The target is an integrase DNA-binding domain-containing protein from Sphingobium.

Target sequence (residues cited without a prefix): MPLKELEVRYATKRSKDYKLADGQGLYLLVRPTGSRLWRMKYRFDGEEKLLSFGRYPEVTLAQARLRRAEAKLALARGEDPGPKAAAPIVSFEVAAQA

Starting antibody Fv (heavy chain H: and light chain L:, each numbered sequentially): VH: QVQLVQSGAEVKKPGASVKVSCKASGYTFTSGFMHWVRQAPGQGLEWMGYINPGNGDTKYHQNFKDRVTMTRDTSISTAYMELSRLRSDDTAVYYCARYPPPSLGSLAKMYWGQGTTVTVSS VL: DIVMSQSPSSLSASVGDRVTITCKSSQSLYNDFVGVNLLAWYQQKPGKSPKLLIYWASNRESGVPDRFSGSGSGTDFTLTISSLQPEDFATYYCQQSKSGKTFGQGTKLEIK

A model of the two together, with the target as the first chain:
């Protein structure tokens, strides 16, 4: 099940790290400090790799999903989207989702 | 319009280096990867690698890994490919190529520079 | 590296012929994360840069005539030209994008 905005907004810290999955490799990592971090797990050249998209609420659920879409496009072009994000290409035209 | 304009033809001796430039226009330069592909006379296409112009990260094909350096200058929207310790079998046309931003249509079409002929002869 | 093998290396044909070019990869090109086979077909004429014909194995690029079609999945792929035209005499390449990029060796299509 994809995340709902309320689940992200009200994700409160626990004694250990936990993750809230949005699917297709994207999840919110909730740290014991209360930090909520967007991460995306993917594979490239046979290796499992991890992208960091930044912290909620500075990066919203919609923005994290856009970053996932951009990463998926790079992978479909044989390009490694990590370890650092490319310069922002945030536009509504990038919203083409598979 | 996505446009990739490459530097002019070069004649080099074995053992030298060549640096080919590729000036991009018509899109946000840092928003897509620049690939380099070469083609020797009468031969097929050979992918050399790419650079992410947003952060400078590169991936090189293992055949070129110890001789190629790809860089960029974001202030002038220009990518560079430098090949060192040239041999006569490095004689080829060298292309830069990149995918367009998704807003320009096809998600899979690469735009290609005009090619730069590099001739290596003794 | 993923090795790409094309067959045949060259082909003579007449205008109006149906031609088929095959491409095999050493590994599956299907990427289940993006949901497509990462295989493209390019046409190249002498002195020109390559032109994309087919992407993701079977999707025809905008402006490419209907006589070009792609099929196949996994490791086995086919480009078909249903009725050859004079402008179709060129060299054709398959290309994988699953891990780096690798081109097949090319198929030169010549007029008979």
């Amino acid at each position: 099940m994809p995340l709902k905005e309320l689940e992200v907004r009200y994700a409160t810290k626990r004694s250990k790290d936990y993750k809230l999955a949005d699917g297709q490799g994207l999840y919110l990592l909730v740290r014991p400090t209360g930090s909520r971090l967007w991460r995306m797990k993917y594979r490239f050249d046979g290796e499992e790799k991890l992208l960091s998209f930044g912290r909620y609420p500075e990066v919203t659920l919609a923005q994290a999903r856009l970053r996932r879409a951009e990463a998926k496009l790079a992978l479909a072009r044989g390009e490694d989207p990590g370890p650092k994000a490319a310069a922002p290409i945030v536009s509504f035209e990038v919203a083409a989702q598979a | 319009q996505v446009q990739l304009v490459q530097s002019g033809a070069e004649v080099k001796k074995p053992g030298a280096s060549v640096k080919v430039s590729c000036k991009a226009s018509g899109y946000t330069f840092t928003s897509g990867f620049m690939h380099w592909v070469r083609q020797a006379p009468g031969q097929g296409l050979e992918w050399m690698g790419y650079i992410n112009p947003g952060n400078g990260d590169t991936k090189y094909h293992q055949n070129f890994k110890d001789r190629v350096t790809m860089t960029r200058d974001t202030s002038i929207s220009t990518a560079y490919m430098e090949l060192s310790r040239l041999r006569s079998d490095d004689t080829a046309v060298y292309y830069c190529a990149r995918y367009p931003p998704p807003s320009l249509g096809s998600l899979a079409k690469m735009y290609w520079g005009q090619g730069t002929t590099v001739t290596v002869s003794s | 590296d993923i090795v790409m093998s094309q067959s045949p290396s060259s082909l003579s044909a007449s205008v109006g012929d149906r031609v088929t070019i095959t491409c095999k990869s050493s590994q599956s090109l299907y990427n289940d994360f993006v949901g497509v086979n990462l295989l493209a077909w390019y046409q190249q004429k002498p002195g020109k840069s390559p032109k994309l014909l087919i992407y993701w194995a079977s999707n025809r690029e905008s402006g490419v005539p209907d006589r070009f079609s792609g099929s196949g999945s996994g490791t086995d792929f086919t480009l078909t030209i249903s009725s050859l035209q004079p402008e179709d005499f060129a060299t054709y390449y398959c290309q994988q994008s699953k891990s780096g990029k690798t081109f097949g060796q090319g198929t030169k299509l010549e007029i008979k």

All structures and binding changes here come from a model's prediction for each variant, and none is measured.

## Candidate 1

The changes are H:Tyr50→Arg, H:Ser103→Asn and L:Phe33→Tyr. H:Tyr50 lies against the target's Glu79 and hydrogen-bonds to the Asp80 backbone, while H:Ser103 has no consistent partner. L:Phe33 nestles among Gln24, Met40, Lys72 and Leu75.

Once these changes are made, the predicted interaction is severely undermined. The model cannot place the variant reliably. Disturbing either aromatic contact could be responsible, but the effects cannot be separated.

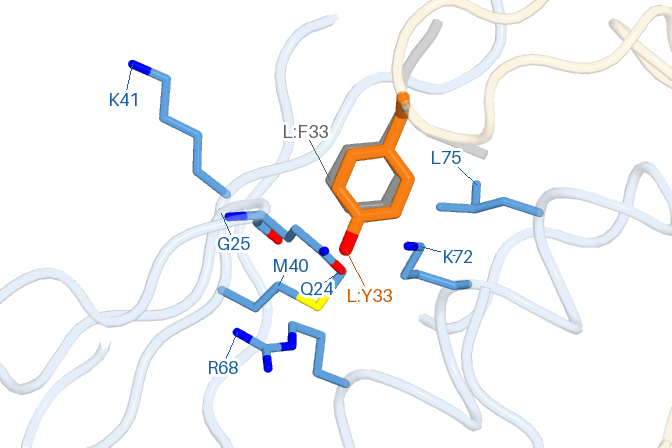
L:Phe33→Tyr overlaid on the parent pose near Gln24, Met40, Lys72 and Leu75, with the old side chain gray, the new one orange and target residues blue. Only one of the repeated predictions is pictured each time, with dashes for its possible hydrogen bonds; some don't hold up in repeat predictions, and the text doesn't count them.

## Candidate 2

L:Lys101→Tyr replaces a CDR-L3 lysine that hydrogen-bonds to the backbone of Arg77.

In summary, predicted binding moves sharply downward. No dependable binding geometry emerges. Arg77 ends a helix, where exposed carbonyls suit a flexible, positively charged donor, and tyrosine is probably a poor substitute.

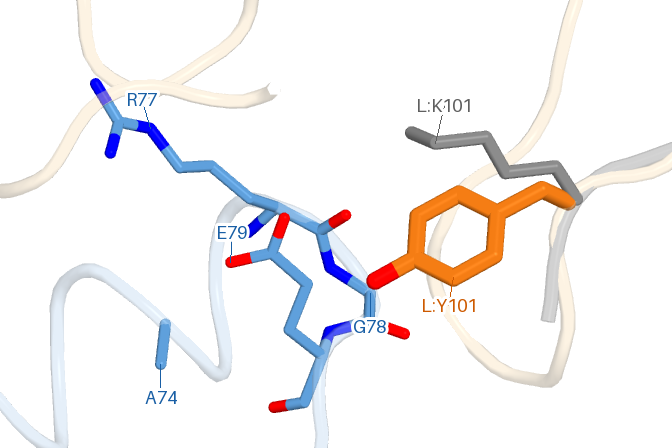
L:Lys101→Tyr overlaid on the parent pose beside Arg77, Gly78 and Glu79.

## Candidate 3

This candidate combines H:Phe33→Arg, H:Pro100→Gly and L:Lys98→Leu. H:Phe33 rests on Glu79 and Asp80, the H:Pro100 backbone hydrogen-bonds to Arg77, and L:Lys98 makes no lasting contact.

Introducing the three changes greatly lowers predicted affinity and leaves the docking uncertain. Arginine might seem suited to acidic neighbors, but it may fail to replace the ring's packing. The other two changes could also contribute.

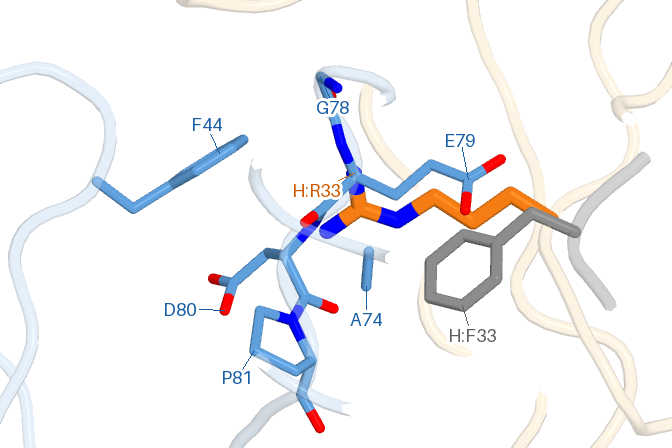
H:Phe33→Arg superimposed on the parent pose near Phe44, Glu79 and Asp80.

## Candidate 4

H:Asn52→Gln and H:Gly54→Phe alter CDR-H2 residues without regular target contacts. L:Gly100→Asn alters one that grazes Asp45 and Gly78.

Our calculations indicate that the set strongly disfavors complex formation. There is no trustworthy pose to inspect. Replacing either glycine might strain its loop or crowd the interface.

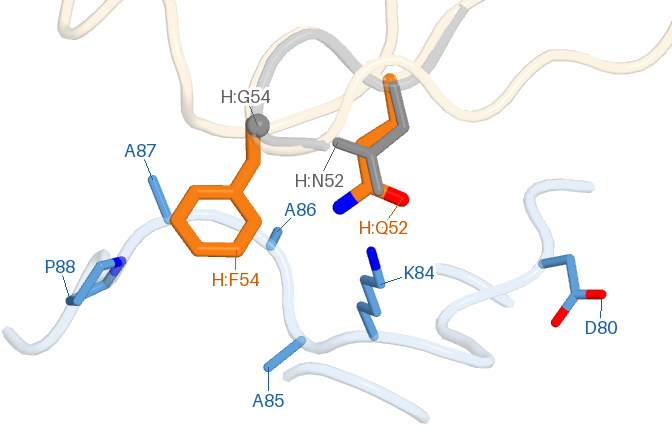
H:Asn52→Gln and H:Gly54→Phe overlaid on the parent pose near Asp80 and Lys84 through Pro88.

## Candidate 5

H:Asn52→Phe is tried alone, replacing the unengaged CDR-H2 asparagine with an aromatic ring.

Once this change is made, the modelled interaction is strengthened, and the variant becomes the parent sequence. H:Phe52 lies against Pro83 and Lys84. In addition, the H:Ser31 backbone gains a hydrogen bond to Lys84, and H:Asp57 meets Pro83. The proline ring and lysine's hydrocarbon stem likely offer nonpolar surface that asparagine leaves unused.

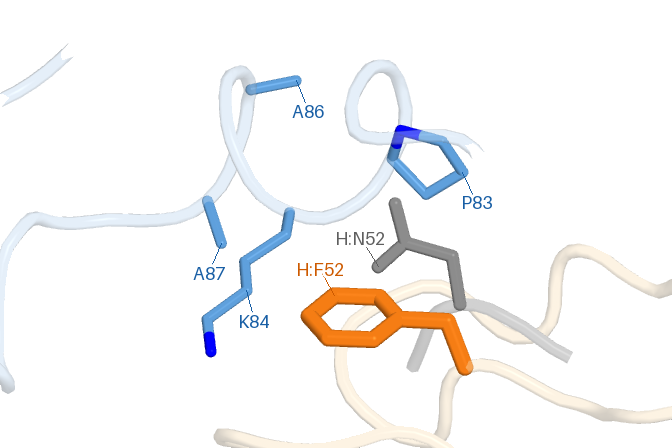
H:Asn52→Phe with Pro83, Lys84, Ala86 and Ala87.

## Candidate 6

H:Pro100→Val changes the CDR-H3 residue whose backbone hydrogen-bonds to Arg77.

The direction for predicted binding is downward. Valine makes no persistent contact, H:Leu107 also loses its backbone bond to Arg77, and H:Pro102 parts from Val94. Losses spread along the loop suggest that the β-branched side chain alters its shape.

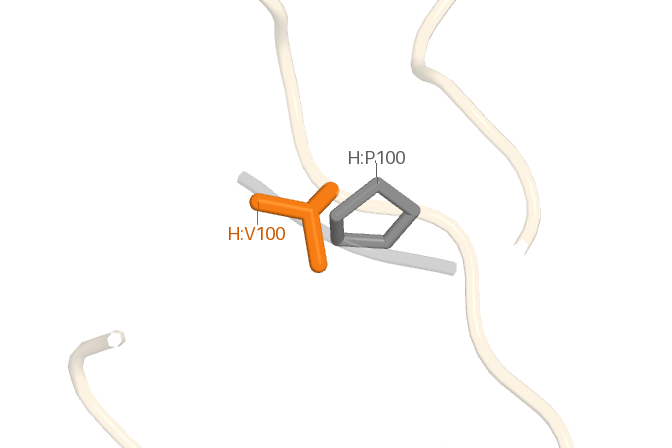
Close-up of H:Pro100→Val, with no target residue near enough to draw.

## Candidate 7

H:Tyr99→Val replaces a CDR-H3 ring that sits against Arg77 and Glu79.

Introducing valine lowers the expected affinity by a wide margin. The model settles on no clear arrangement. Valine is probably too short to cover the two long, charged side chains as a flat ring does.

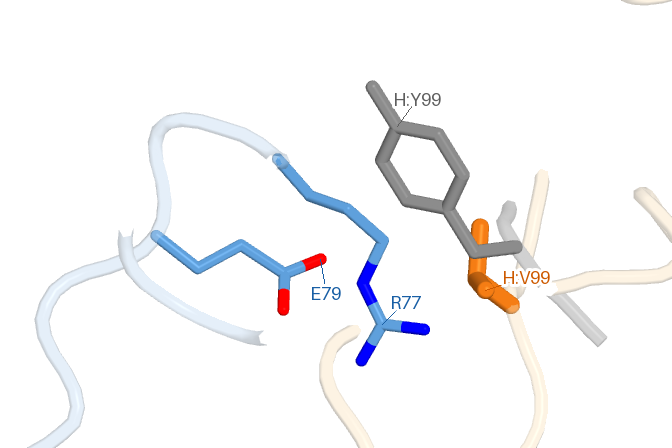
H:Tyr99→Val beside Arg77 and Glu79.

## Candidate 8

The changes are H:Phe33→Arg, the reversion H:Phe52→Asn, and L:Lys101→Met. The outgoing residues contact Glu79, the Pro83–Lys84 pair and the Arg77 backbone, respectively.

Our calculations indicate that this combination heavily disfavors the complex, whose geometry becomes unreliable. The reversion presumably surrenders the gain from candidate 5, and methionine's side chain cannot donate lysine's hydrogen bond. Each change's share of the loss is unknown.

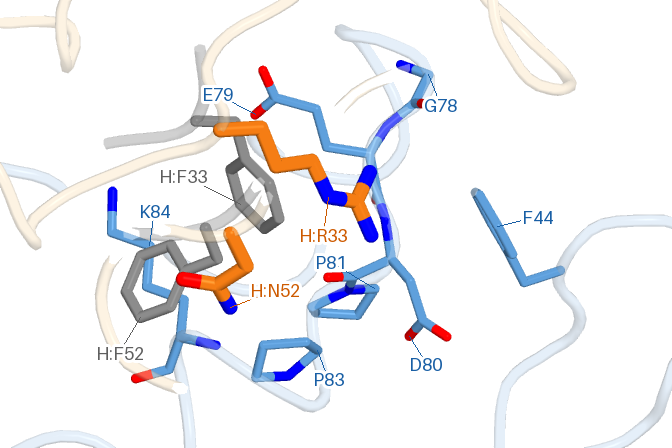
H:Phe33→Arg and H:Phe52→Asn superimposed on the parent pose near Glu79, Asp80, Pro83 and Lys84.

## Candidate 9

L:Ser97→Lys lengthens a CDR-L3 residue in light contact with Leu75, Arg77 and Gly78.

Once lysine is in place, the computed interaction is greatly weakened, and its contacts cannot be assigned with confidence. Space at the helix end may be too tight for a large side chain, and positive charge near Arg77 could add to the cost.

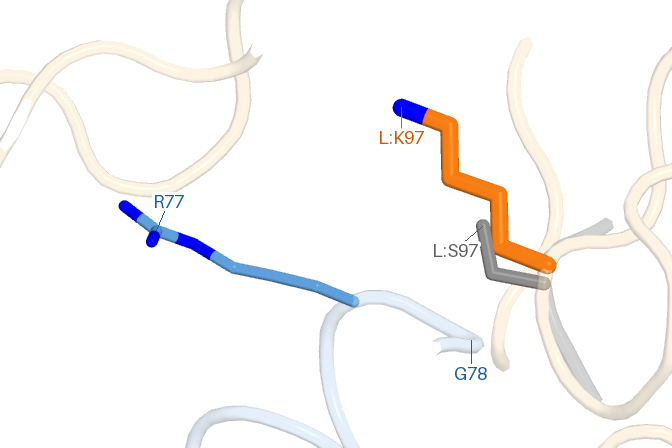
L:Ser97→Lys next to Arg77 and Gly78.

## Candidate 10

H:Asp57→Ser, H:Ser106→Pro and L:Leu38→Val come together. H:Asp57 contacts Pro83, H:Ser106 brushes Arg77, and L:Leu38 rests on Ala76.

In summary, predicted binding moves upward, and all three changes enter the parent sequence. Each new residue keeps its predecessor's partner, while H:Pro102 loses contact with Val94. These contacts do not explain the improvement.

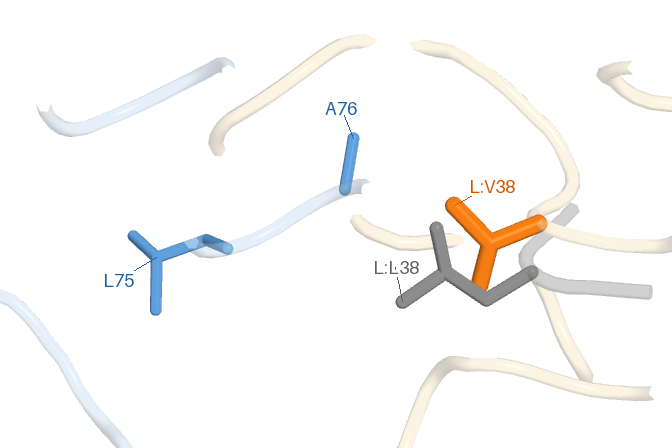
L:Leu38→Val with Leu75 and Ala76.

## Candidate 11

This candidate joins H:Pro100→Gly, the reversion H:Pro106→Ser, and L:Ser99→Arg. In the parent sequence, H:Pro100 has its backbone bond to Arg77, H:Pro106 skims that same residue, and L:Ser99 only just reaches Asp45.

Introducing the set raises predicted affinity, making this the parent sequence. L:Arg99 now lies against Asp45. H:Gly100 and H:Ser106 touch Arg77 only faintly, and L:Val34 loses its packing against Lys72. Attraction between arginine and aspartate is a plausible contributor, though it is not tested alone. Glycine, also present in candidate 3, is tolerated in this setting, perhaps because it permits a loop shape that valine resists.

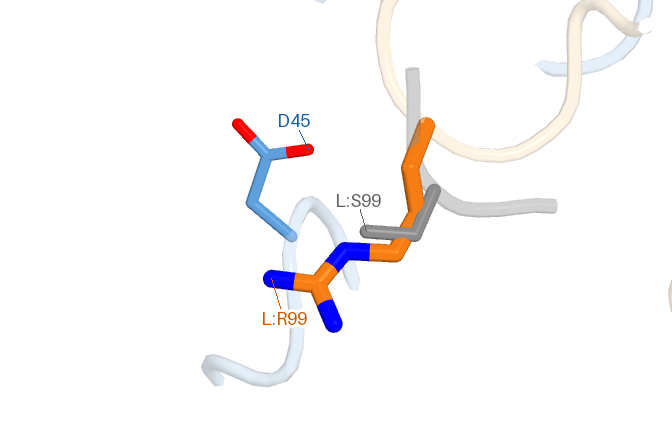
L:Ser99→Arg beside Asp45.

## Candidate 12

The changes are H:Gly32→Arg, H:Pro101→Trp and L:Ser97→Tyr. Neither heavy-chain residue regularly meets the target. L:Ser97 now sits against Arg77 and shares a backbone-to-backbone hydrogen bond with Gly78.

Our calculations indicate that complex formation is far less favorable, and they yield no credible placement. Crowding at L:Ser97 would agree with candidate 9, although the two bulky heavy-chain replacements might also distort their loops.

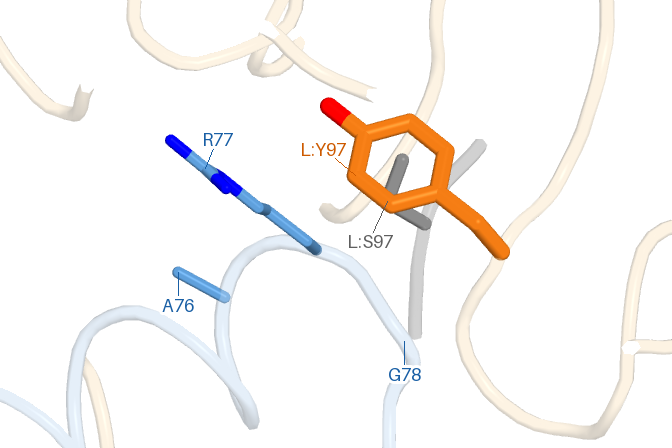
L:Ser97→Tyr near Ala76, Arg77 and Gly78.

## Candidate 13

H:Arg98→His, H:Pro102→Phe and L:Val34→Phe are combined. H:Arg98 grazes Glu93, H:Pro102 rests against it, and L:Val34 has marginal contact with Lys72, Leu75 and Ala76.

Once these changes are made, the predicted interaction is badly undermined. H:His98 has no stable partner, H:Phe102 meets Gln97, and L:Phe34 lies against Met40, Lys72 and Leu75. Its neighbor L:Phe33 gives up Lys72 and Leu75 and picks up Lys41. The new light-chain ring appears to displace the existing one, which may account for part of the drop.

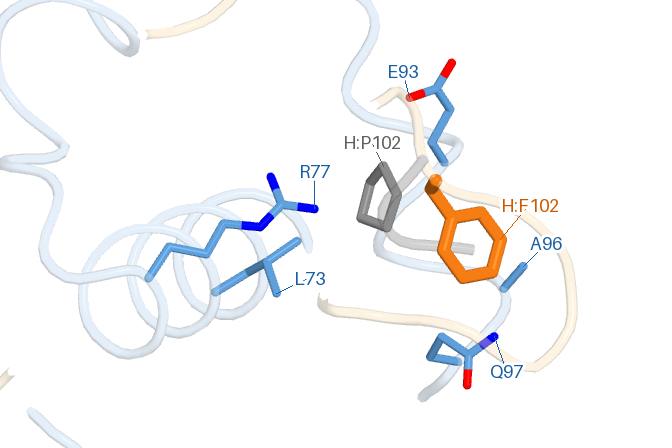
H:Pro102→Phe with Leu73, Arg77, Glu93 and Gln97.

## Candidate 14

The changes are H:Phe52→Trp, H:Arg98→Asn and L:Val34→Tyr. H:Phe52 covers Pro83 and Lys84, H:Arg98 brushes Glu93, and L:Val34 skirts Lys72, Leu75 and Ala76.

The net direction for computed binding is downward. H:Trp52 keeps both partners, while H:Asn98 is disengaged. L:Tyr34 hydrogen-bonds to the Ala69 backbone and contacts Lys72, Leu73, Ala76 and Ala98. H:Pro102 regains Val94, but H:Ser31 loses its backbone bond to Lys84. That loss, or the removal of H:Arg98 shared with candidate 13, may outweigh the added contacts.

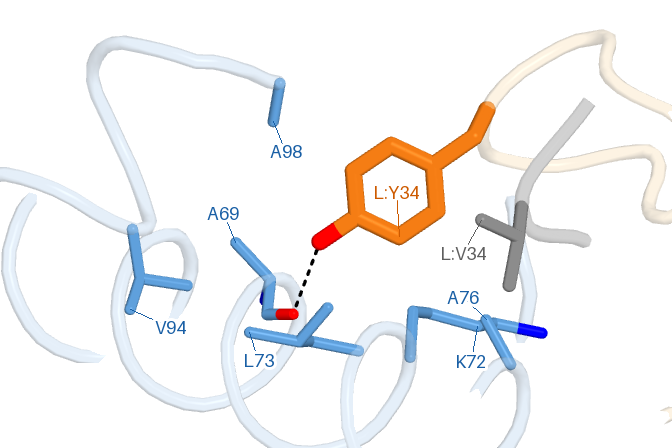
L:Val34→Tyr near Ala69, Lys72, Leu73 and Ala76, with the parent binder overlaid on the new pose.

## Candidate 15

H:Ser31→Leu replaces a CDR-H1 serine that touches and hydrogen-bonds to Glu93, while its backbone bonds to Lys84.

Introducing leucine keeps predicted affinity about the same, so the parent sequence stays. The backbone bond survives, and the side chain trades Glu93 for Val90 and Val94. Nonpolar packing seems to offset the lost polar contact.

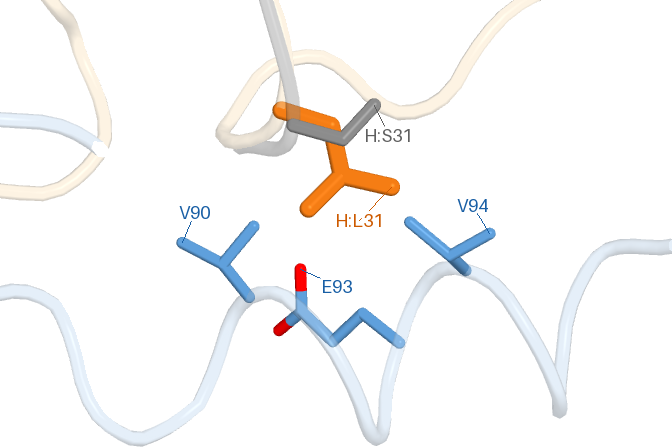
H:Ser31→Leu with Val90, Glu93 and Val94.

## Final design

Candidate 11 is the best overall, with predicted binding far better than that of the start. It carries H:Asn52→Phe, H:Asp57→Ser, H:Pro100→Gly, L:Leu38→Val and L:Ser99→Arg.

Final sequence: VH: QVQLVQSGAEVKKPGASVKVSCKASGYTFTSGFMHWVRQAPGQGLEWMGYIFPGNGSTKYHQNFKDRVTMTRDTSISTAYMELSRLRSDDTAVYYCARYGPPSLGSLAKMYWGQGTTVTVSS VL: DIVMSQSPSSLSASVGDRVTITCKSSQSLYNDFVGVNVLAWYQQKPGKSPKLLIYWASNRESGVPDRFSGSGSGTDFTLTISSLQPEDFATYYCQQSKRGKTFGQGTKLEIK

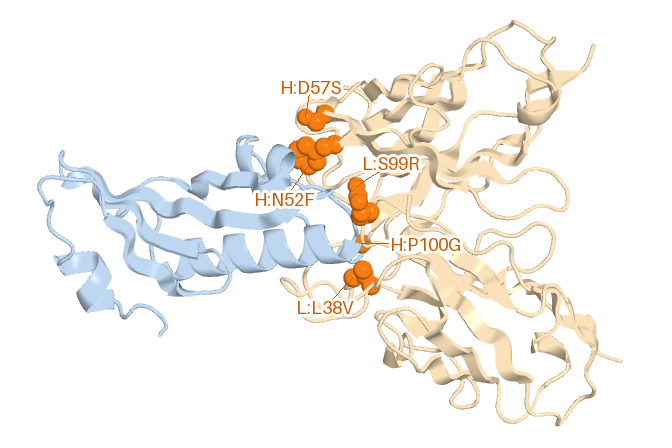
The whole final complex, with the target pale blue, the binder pale orange and side chains that differ from the start as orange spheres.

## What the predictions favor

The predictions favor a binder that surrounds the helix end at Arg77 and the loop after it. Aromatic side chains supply much of the contact: H:Phe33, H:Tyr50 and H:Tyr99 gather around Glu79, with H:His35 adding a hydrogen bond, and H:Phe52 covers Pro83 and Lys84. L:Phe33 occupies the patch around Met40, Tyr42, Lys72 and Leu75, while L:Val38 and L:Trp56 cover Ala76.

Positive charge is favored at particular sites: L:Lys101 at the Arg77 backbone, and H:Lys59 and probably L:Arg99 beside Asp45. Single changes give the clearest support for H:Phe52, H:Tyr99, L:Lys101 and a small residue at L:97. Position H:31 accepts either serine or leucine.

The predictions argue against shrinking H:Tyr99, replacing the donor at L:101, enlarging L:Ser97, or placing valine at H:100, which costs CDR-H3 its backbone bonds to Arg77. More tentatively, since the evidence comes from combined changes, they discourage arginine at H:33 or H:50, removal of H:Arg98, and a second aromatic ring next to L:Phe33.